Interviewer: The target is a type II toxin-antitoxin system RelE/ParE family toxin from Planctomycetota.

Target sequence: MRFHVRTLSRADRDVHGILSYIAEHSKEGATAWARAYDNALARLEKSADSFPFAIENEYVDFEVREILFKTRRGLVYRALFTIRETTVYVLHVRGPGQNLLDENELRRPK

Starting binder: VTREERLSLLLAEVDAHAALAEARRRSPDDDDPDVRAAKRAVISAYEAYHPSVRGDRGPGFSKDVRELVRELL

Predicted complex (target, then binder):
């Protein structure tokens, strides 16, 4: 494991909202999503620096990358993160159809 | 926390969300005892997941938990 992954408060609230929404309609769907998200975090633990810069990087003064993940039948989600030394900070988790984040929505980790 | 523990806590949160959704289908009243109990289970599952994944309970963590409590209660 090359990185320690920390999910920040906004990312955890994003995940809570996504799980709440999906579980309202399908517990199986929410379970599959949680496993896909966990796998995405594990991929960041191994090789976060191999993932591309997010387009939001053009709007902010710090490095922002993205990882895409989905379930087999699900829609694609994005997790936005930044790397500081050997720590990955997960900043946001966004669903399909959500607008790109701007400078006011992305903040440098504390 | 291990990857297995992190996933287990996230899946517990899923179970809590599903239970709340089911309780709300039986009763639209947020003051219903079953709905209130399910809301508390969601908060508890979220609290357990959040500290374990972050590994550090900085000042921002307590604020996020308070915000979630406000949204649910």
């Amino acid at each position: 494991m090359r990185f320690h992954v920390r999910t920040l408060s906004r990312a955890d609230r994003d995940v809570h909202g996504i799980l709440s929404y999906i579980a309202e309609h399908s517990k199986e769907g929410a379970t599959a999503w949680a496993r896909a998200y966990d796998n995405a975090l594990a991929r960041l633990e191994k090789s976060a620096d191999s993932f591309p810069f997010a387009i939001e990087n053009e709007y902010v003064d710090f490095e922002v990358r993205e990882i895409l993940f989905k379930t087999r039948r699900g829609l694609v989600y994005r997790a936005l993160f930044t790397i500081r030394e050997t720590t990955v900070y997960v900043l946001h988790v966004r669903g399909p159809g959500q607008n790109l984040l701007d400078e006011n929505e992305l903040r440098r980790p504390k | 926390v291990t990857r297995e523990e992190r996933l287990s806590l996230l899946l517990a949160e899923v179970d809590a969300h599903a239970a709340l959704a089911e309780a709300r289908r039986r009763s639209p009243d947020d003051d219903d005892p079953d709905v209130r109990a399910a809301k508390r289970a969601v908060i508890s599952a979220y609290e357990a997941y959040h500290p374990s994944v972050r590994g550090d309970r900085g000042p921002g963590f307590s604020k996020d938990v308070r915000e979630l409590v406000r949204e649910l209660l």

Designer: Every structure and outcome here is a computed prediction, not a laboratory measurement.

Interviewer: Is the binder variant L7→M + Y46→F worth synthesizing for tighter binding?

Designer: No, it is predicted to bind worse. M7 keeps leucine's packing on target R35 and D38 and adds A34, while F46 still lies against target D12 and H16. But the pose shifts, and binder L10 leaves target L19. Neither substitution can be blamed alone.

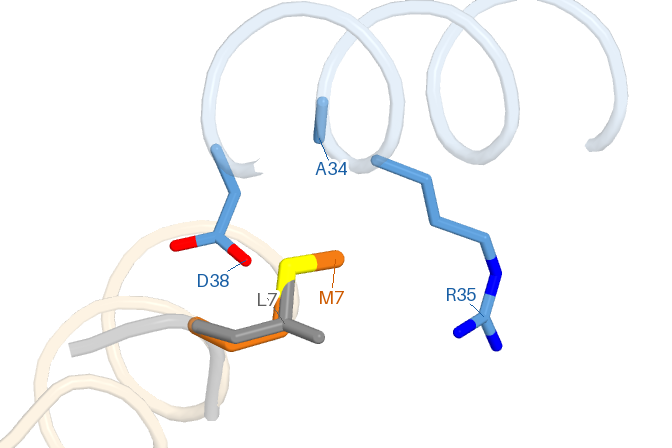
L7→M beside target A34, R35 and D38, with the old side chain gray, the new one orange and target residues blue. In every panel, a dashed line is a polar contact in that particular model; the discussion ignores those that don't recur across predictions.

Interviewer: With R6→E + L7→R + E71→R, is predicted binding stronger or weaker than in the starting design?

Designer: Neither; predicted binding is about equal. Binder position 6 gives up its salt bridges to target D38 and E45. In a shifted pose, R7 bridges to D38 and binder R3 to E45, which may compensate on this acidic patch. Position 71 makes no steady contact either way.

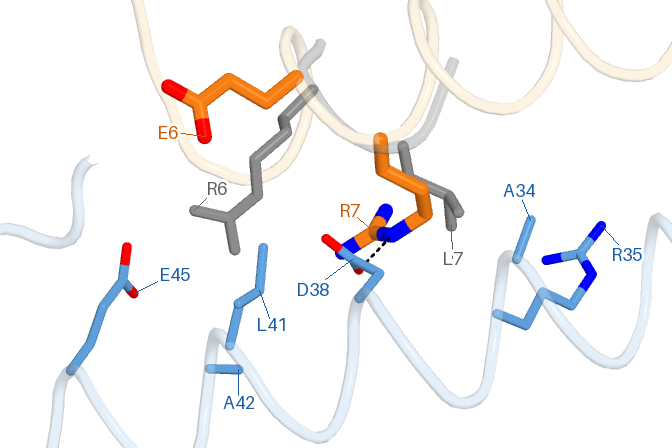
L7→R and R6→E near target D38, L41 and E45.

Interviewer: Rate L7→N + L10→S as positive, negative or null for affinity.

Designer: Strongly negative, by prediction, with no reliable placement of the binder. L7 packs on target R35 and D38, and L10 on target L19 and A34. Smaller polar side chains probably cannot replace that nonpolar cover.

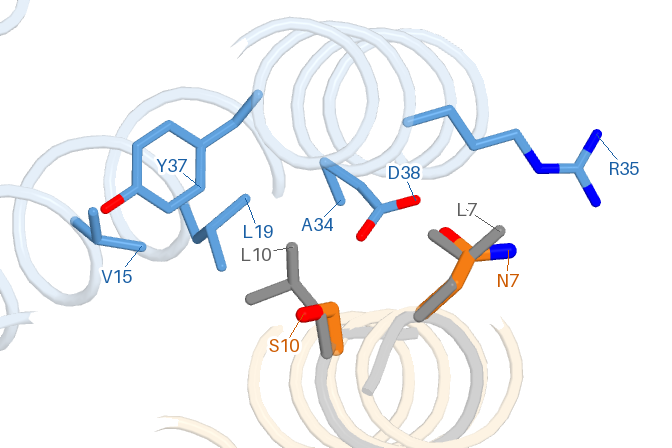
L10→S and L7→N near target L19, A34, R35 and D38.

Interviewer: Could D64→A cost the binder some of its grip?

Designer: No, the predicted grip tightens, and this becomes the current lead. The aspartate has no steady target contact, and alanine only grazes target S9. However, binder E67 gains a salt bridge to target R13, so removing a nearby negative charge may help the third helix settle.

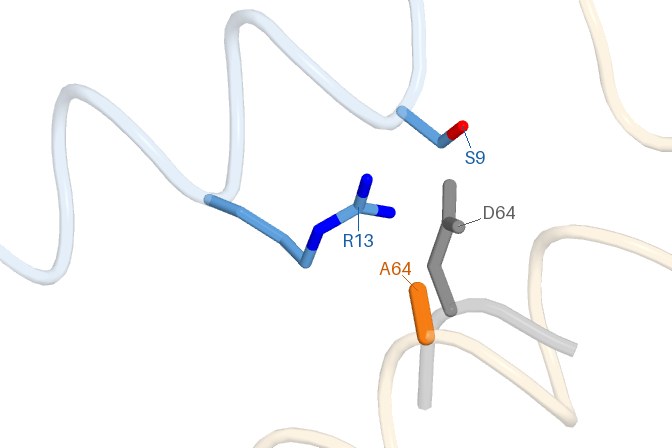
D64→A beside target S9 and R13.

Interviewer: Would R3→K + R25→I + Y49→I be worth making?

Designer: No, it is expected to bind far worse, and no dependable pose emerges. In the current lead, R3 forms a salt bridge with target D38, R25 hydrogen-bonds to the target's E24 backbone, and Y49 brushes target Y37 and L41. Isoleucine cannot make that hydrogen bond, but the three effects are inseparable.

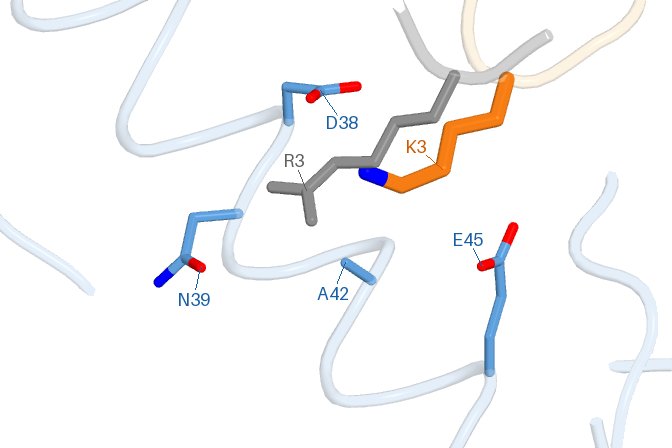
R3→K near target D38, N39, A42 and E45.

Interviewer: Tell me whether E13→W + V53→P + L68→F is predicted to bind better or worse than the current lead.

Designer: Worse, the prediction says. Where glutamate packs on target L19, tryptophan also covers D12, V15 and H16. Yet the pose shifts, binder position 53 loses target T7, and position 68 loses target H16. Proline may also disturb the second helix.

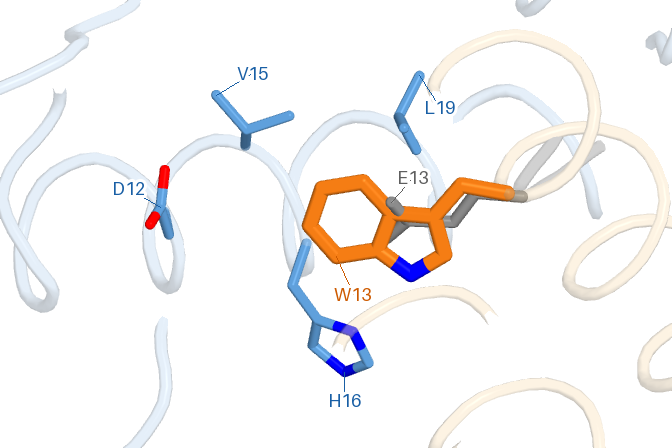
E13→W against target D12, V15, H16 and L19.

Interviewer: Is D15→T + D56→S + L68→V positive, negative or null?

Designer: Negative for predicted affinity. Neutral threonine gives up the salt bridge to target K27, and valine, shorter than leucine, no longer rests on target H16. Binder position 56 has no steady contact before or after. The pose shifts, moving binder L10 from target A34 to Y37.

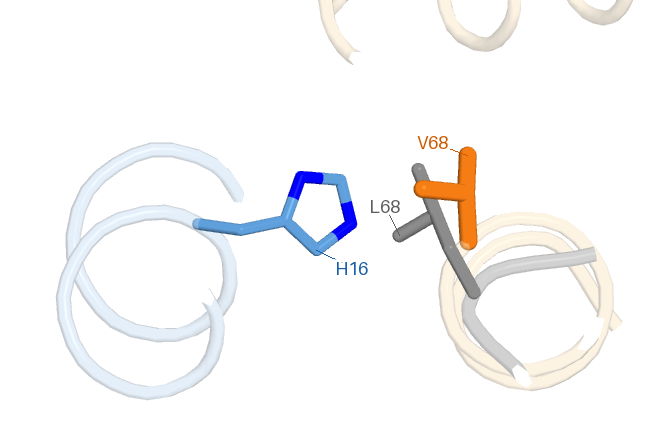
L68→V beside target H16.

Interviewer: Could L10→Y + Y46→A loosen the hold?

Designer: Yes, the modelled hold loosens greatly. Y10 trades target A34 for V15, L19 and Y37, while A46 loses the ring's packing on target D12 and H16. The pose shifts and binder R6 loses its salt bridges. Added bulk at one site and a gap at the other may unseat the helices.

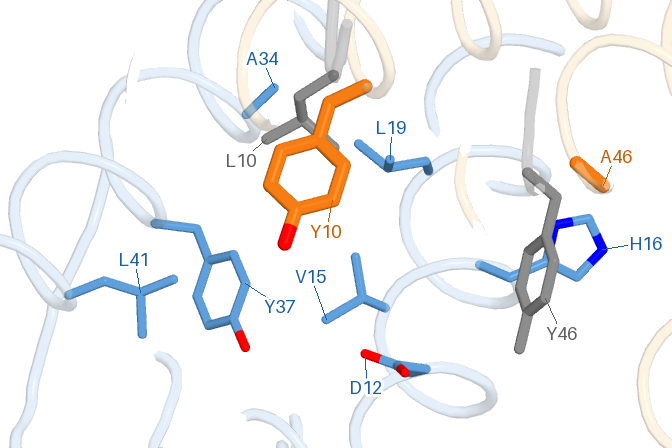
L10→Y and Y46→A near target D12, H16, L19, A34 and Y37.

Interviewer: Does D15→Y + V42→Y + L72→R merit synthesis?

Designer: No, predicted binding is far worse, and the binder's placement is uncertain. Tyrosine cannot replace D15's salt bridge to target K27. Binder V42 skims target H16 and L72 packs on it, so larger replacements could crowd that histidine.

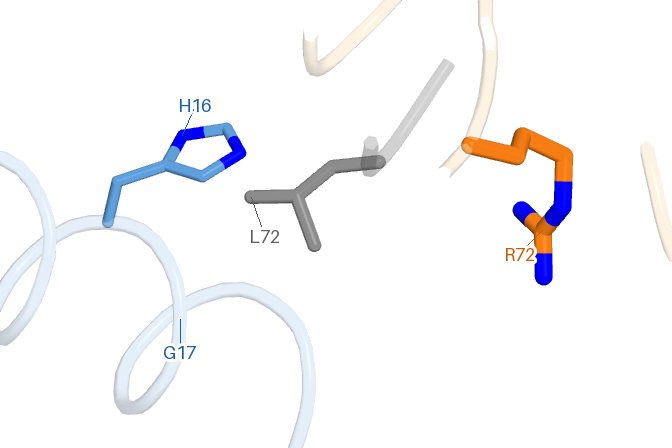
L72→R near target H16 and G17, with the variant laid onto the earlier design's pose.

Interviewer: Is modelled binding better or worse with E13→D + Y46→F + G55→S?

Designer: Far worse, as modelled. The shorter D13 hardly reaches target L19, and binder H17 loses it too. F46 retains target D12 and H16, and position 55 stays out of steady contact. Uncovering L19 may matter, though these modest changes don't fully explain so large a drop.

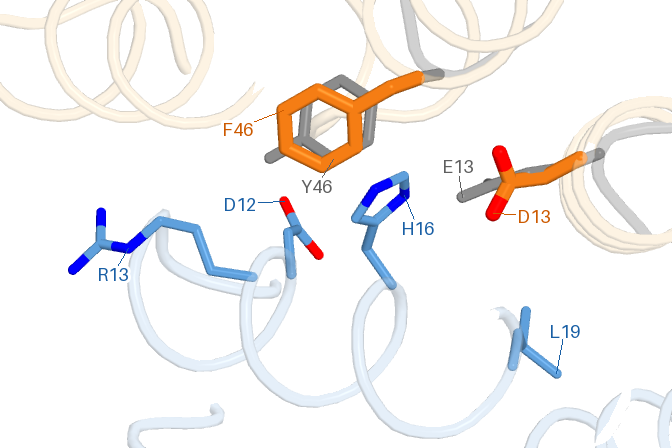
Y46→F and E13→D near target D12, H16 and L19.

Interviewer: How do you rate R54→N for predicted affinity?

Designer: Negative, most likely. Arginine forms a salt bridge with target D12, whereas asparagine hydrogen-bonds to the backbone of target T7. In this design, the new bond apparently does not repay the lost charge pairing.

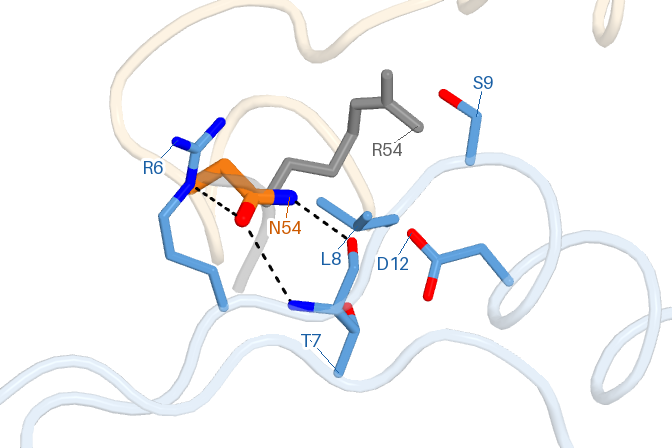
R54→N near target T7 and D12.

Interviewer: Could H50→R + R54→N weaken the grip?

Designer: Yes, it is predicted to weaken. N54 again swaps target D12 for the T7 backbone. Binder H50 hydrogen-bonds to and packs on D12, but R50 only grazes it and S9, leaving that aspartate poorly partnered. Binder L68 also loses target H16.

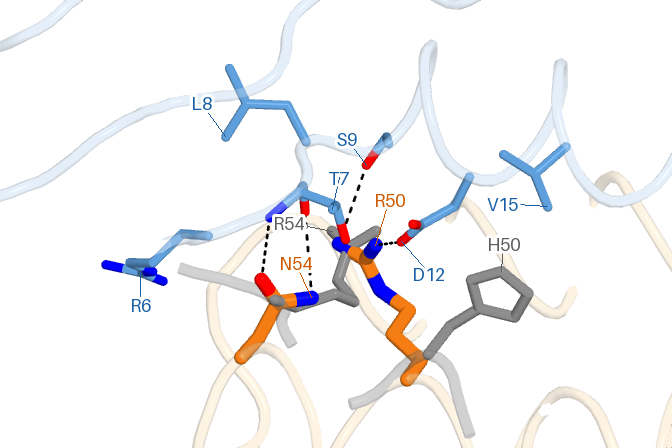
R54→N and H50→R near target T7, S9 and D12.

Interviewer: Should I synthesize A18→Q + A21→S for tighter binding?

Designer: No, expected binding is far worse. Q18 keeps alanine's packing on target K27 and adds a hydrogen bond to the target's A23 backbone, while S21 loses firm packing on target E24. The contacts hardly explain the size of the loss; perhaps these closely fitted spots suit small, helix-favoring alanines.

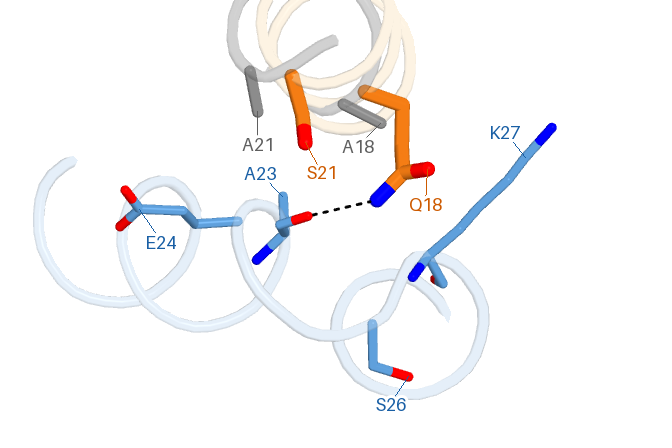
A18→Q and A21→S near target A23, E24 and K27.

Interviewer: Compared with the current lead, is R3→N + V14→F + H50→R better or worse?

Designer: Far worse in the prediction, with a different pose. N3 loses target D38 and A42, and R50 loses target D12. F14 keeps valine's partners, target L19 and A30, and adds A23. Its bulk may displace the binder, but this trial cannot isolate that.

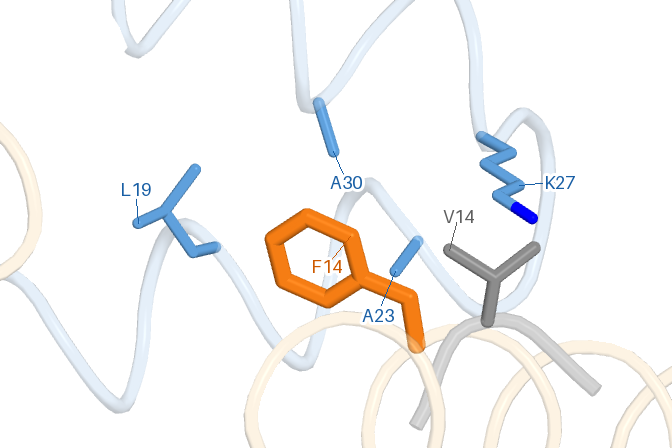
V14→F near target L19, A23 and A30, with the old binder laid onto the new pose.

Interviewer: Rate R25→Q + R54→Y for me.

Designer: Heavily negative for computed affinity. Q25 drops the hydrogen bond to the target's E24 backbone. Y54 packs on target T7 and L8 instead of pairing with D12. The pose shifts, plausibly because polar anchors on two helices disappear together.

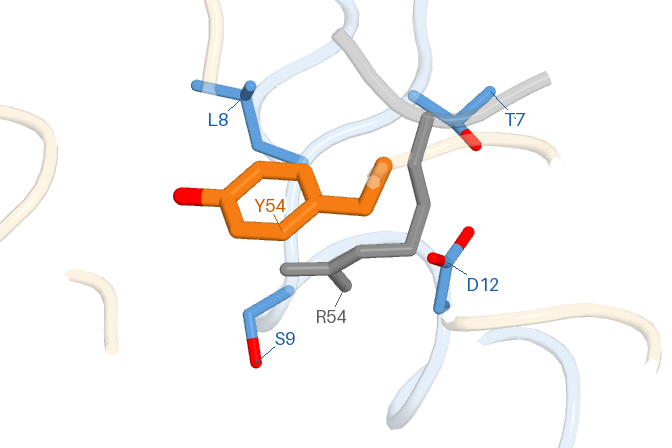
R54→Y near target T7, L8 and D12.

Interviewer: Could H17→L + Y46→F + V53→Q cost some grip?

Designer: No, the predicted grip stays about the same. L17 keeps target L19 and S20 but loses histidine's hydrogen bond and packing with target H16. F46 adds target R13, and Q53 leaves target T7. New hydrogen bonds from binder H50 and the G60 backbone to target S9 may offset the losses.

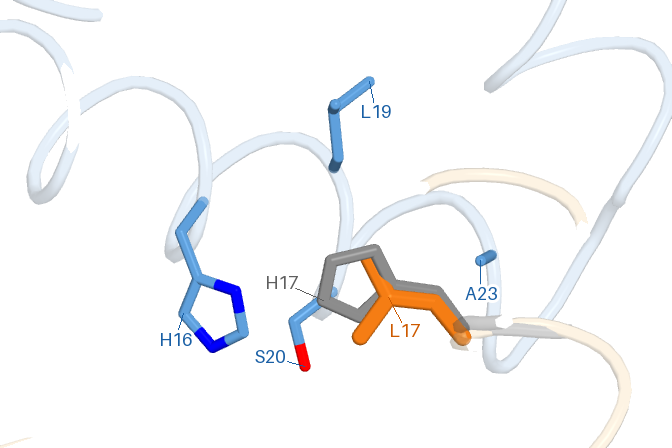
H17→L near target H16, L19 and S20.

Interviewer: Is V53→I + L68→V a variant worth making?

Designer: No, it is predicted to bind more weakly. Although both substitutions are conservative, I53 loses target T7 and V68 loses target H16. The pose shifts, and binder R6's salt bridge to target D38 breaks. These hydrophobic contacts seem to depend on shape.

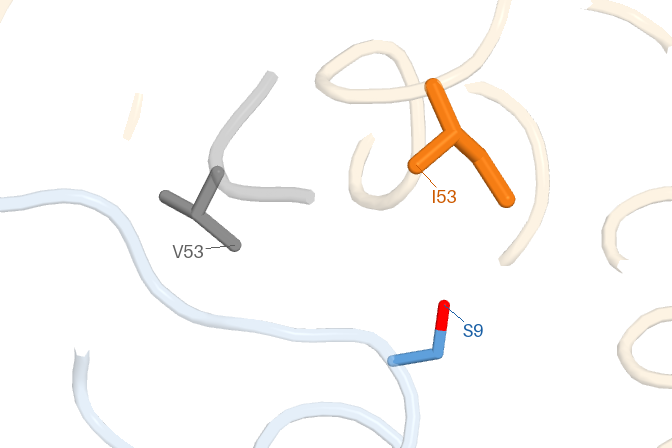
V53→I near target S9, with the old binder laid onto the new pose.

Interviewer: How does E13→L + H17→Y + H50→R compare with the current lead in predicted binding?

Designer: Better, by prediction, so it becomes the current lead. L13 keeps target L19 and adds H16, plausibly suiting that surface better than a charged glutamate. Y17 preserves histidine's hydrogen bond to H16 and its packing on target H16, L19 and S20. R50 only brushes target D12, while binder E71 gains a salt bridge to target R13. No substitution earns the credit alone.

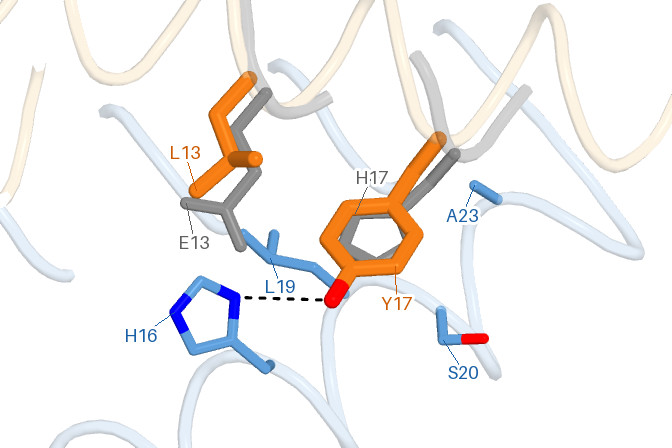
H17→Y and E13→L against target H16, L19 and S20.

Interviewer: Is R54→N + S62→G positive, negative or null on that design?

Designer: Positive for predicted affinity, and it is carried forward. Here R54 already lies along target R6, T7 and L8 rather than bridging to D12. N54 packs on target R6 and hydrogen-bonds to T7's backbone and side chain, while binder R50 gains the D12 salt bridge and a bond to T7's backbone. That handover may explain why asparagine fares better now. But the earlier H50→R + R54→N trial also pairs R50 with N54, so the other substitutions probably matter, perhaps including G62, which like serine makes no steady contact.

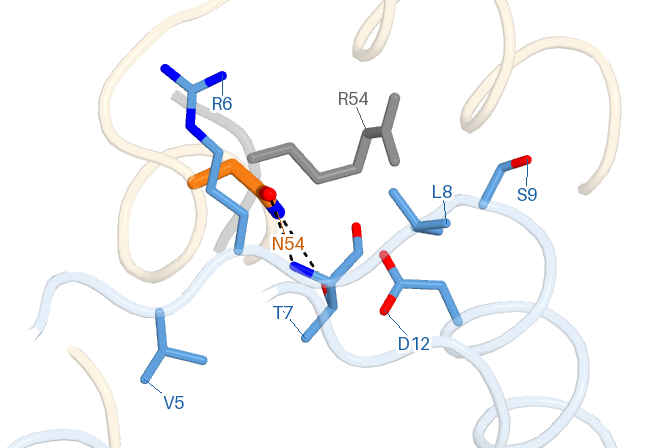
R54→N near target R6, T7, L8 and D12.

Interviewer: Which design is best overall?

Designer: The one carrying E13→L + H17→Y + H50→R + R54→N + S62→G + D64→A. It is predicted to bind far better than the start, with a confidently modelled interface.

Final binder: VTREERLSLLLALVDAYAALAEARRRSPDDDDPDVRAAKRAVISAYEAYRPSVNGDRGPGFGKAVRELVRELL

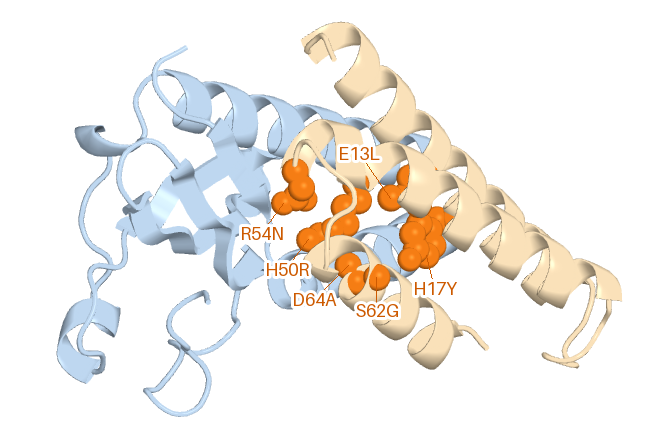
The whole final complex, with the target pale blue, the binder pale orange and side chains that differ from the start as orange spheres.

Interviewer: What does this target want from a binder?

Designer: Along the first helix, the predictions favor nonpolar packing flanked by complementary charges. Binder L7 covers target R35 and D38, while L10, L13 and V14 cover the patch of target L19, A30 and A34. An aromatic hydrogen-bonder at binder position 17 suits target H16, and alanines fit at 18 and 21. Arginines at 3 and 6 meet target D38 and E45, D15 meets target K27, and R25 holds the target's E24 backbone.

On the other helices, they favor a ring at binder position 46 over target D12 and H16, a partner for D12 such as R50, and N54 against target T7 once D12 is otherwise served. Alanine is preferred to aspartate at 64, and leucine at 68 rests on target H16.

Designs that put bulky rings at binder positions 10 or 14, make 7 and 10 small and polar, replace L68, or remove charge pairs without a substitute are predicted to bind worse. Most of that evidence comes from combined substitutions, so it is less certain for any single position.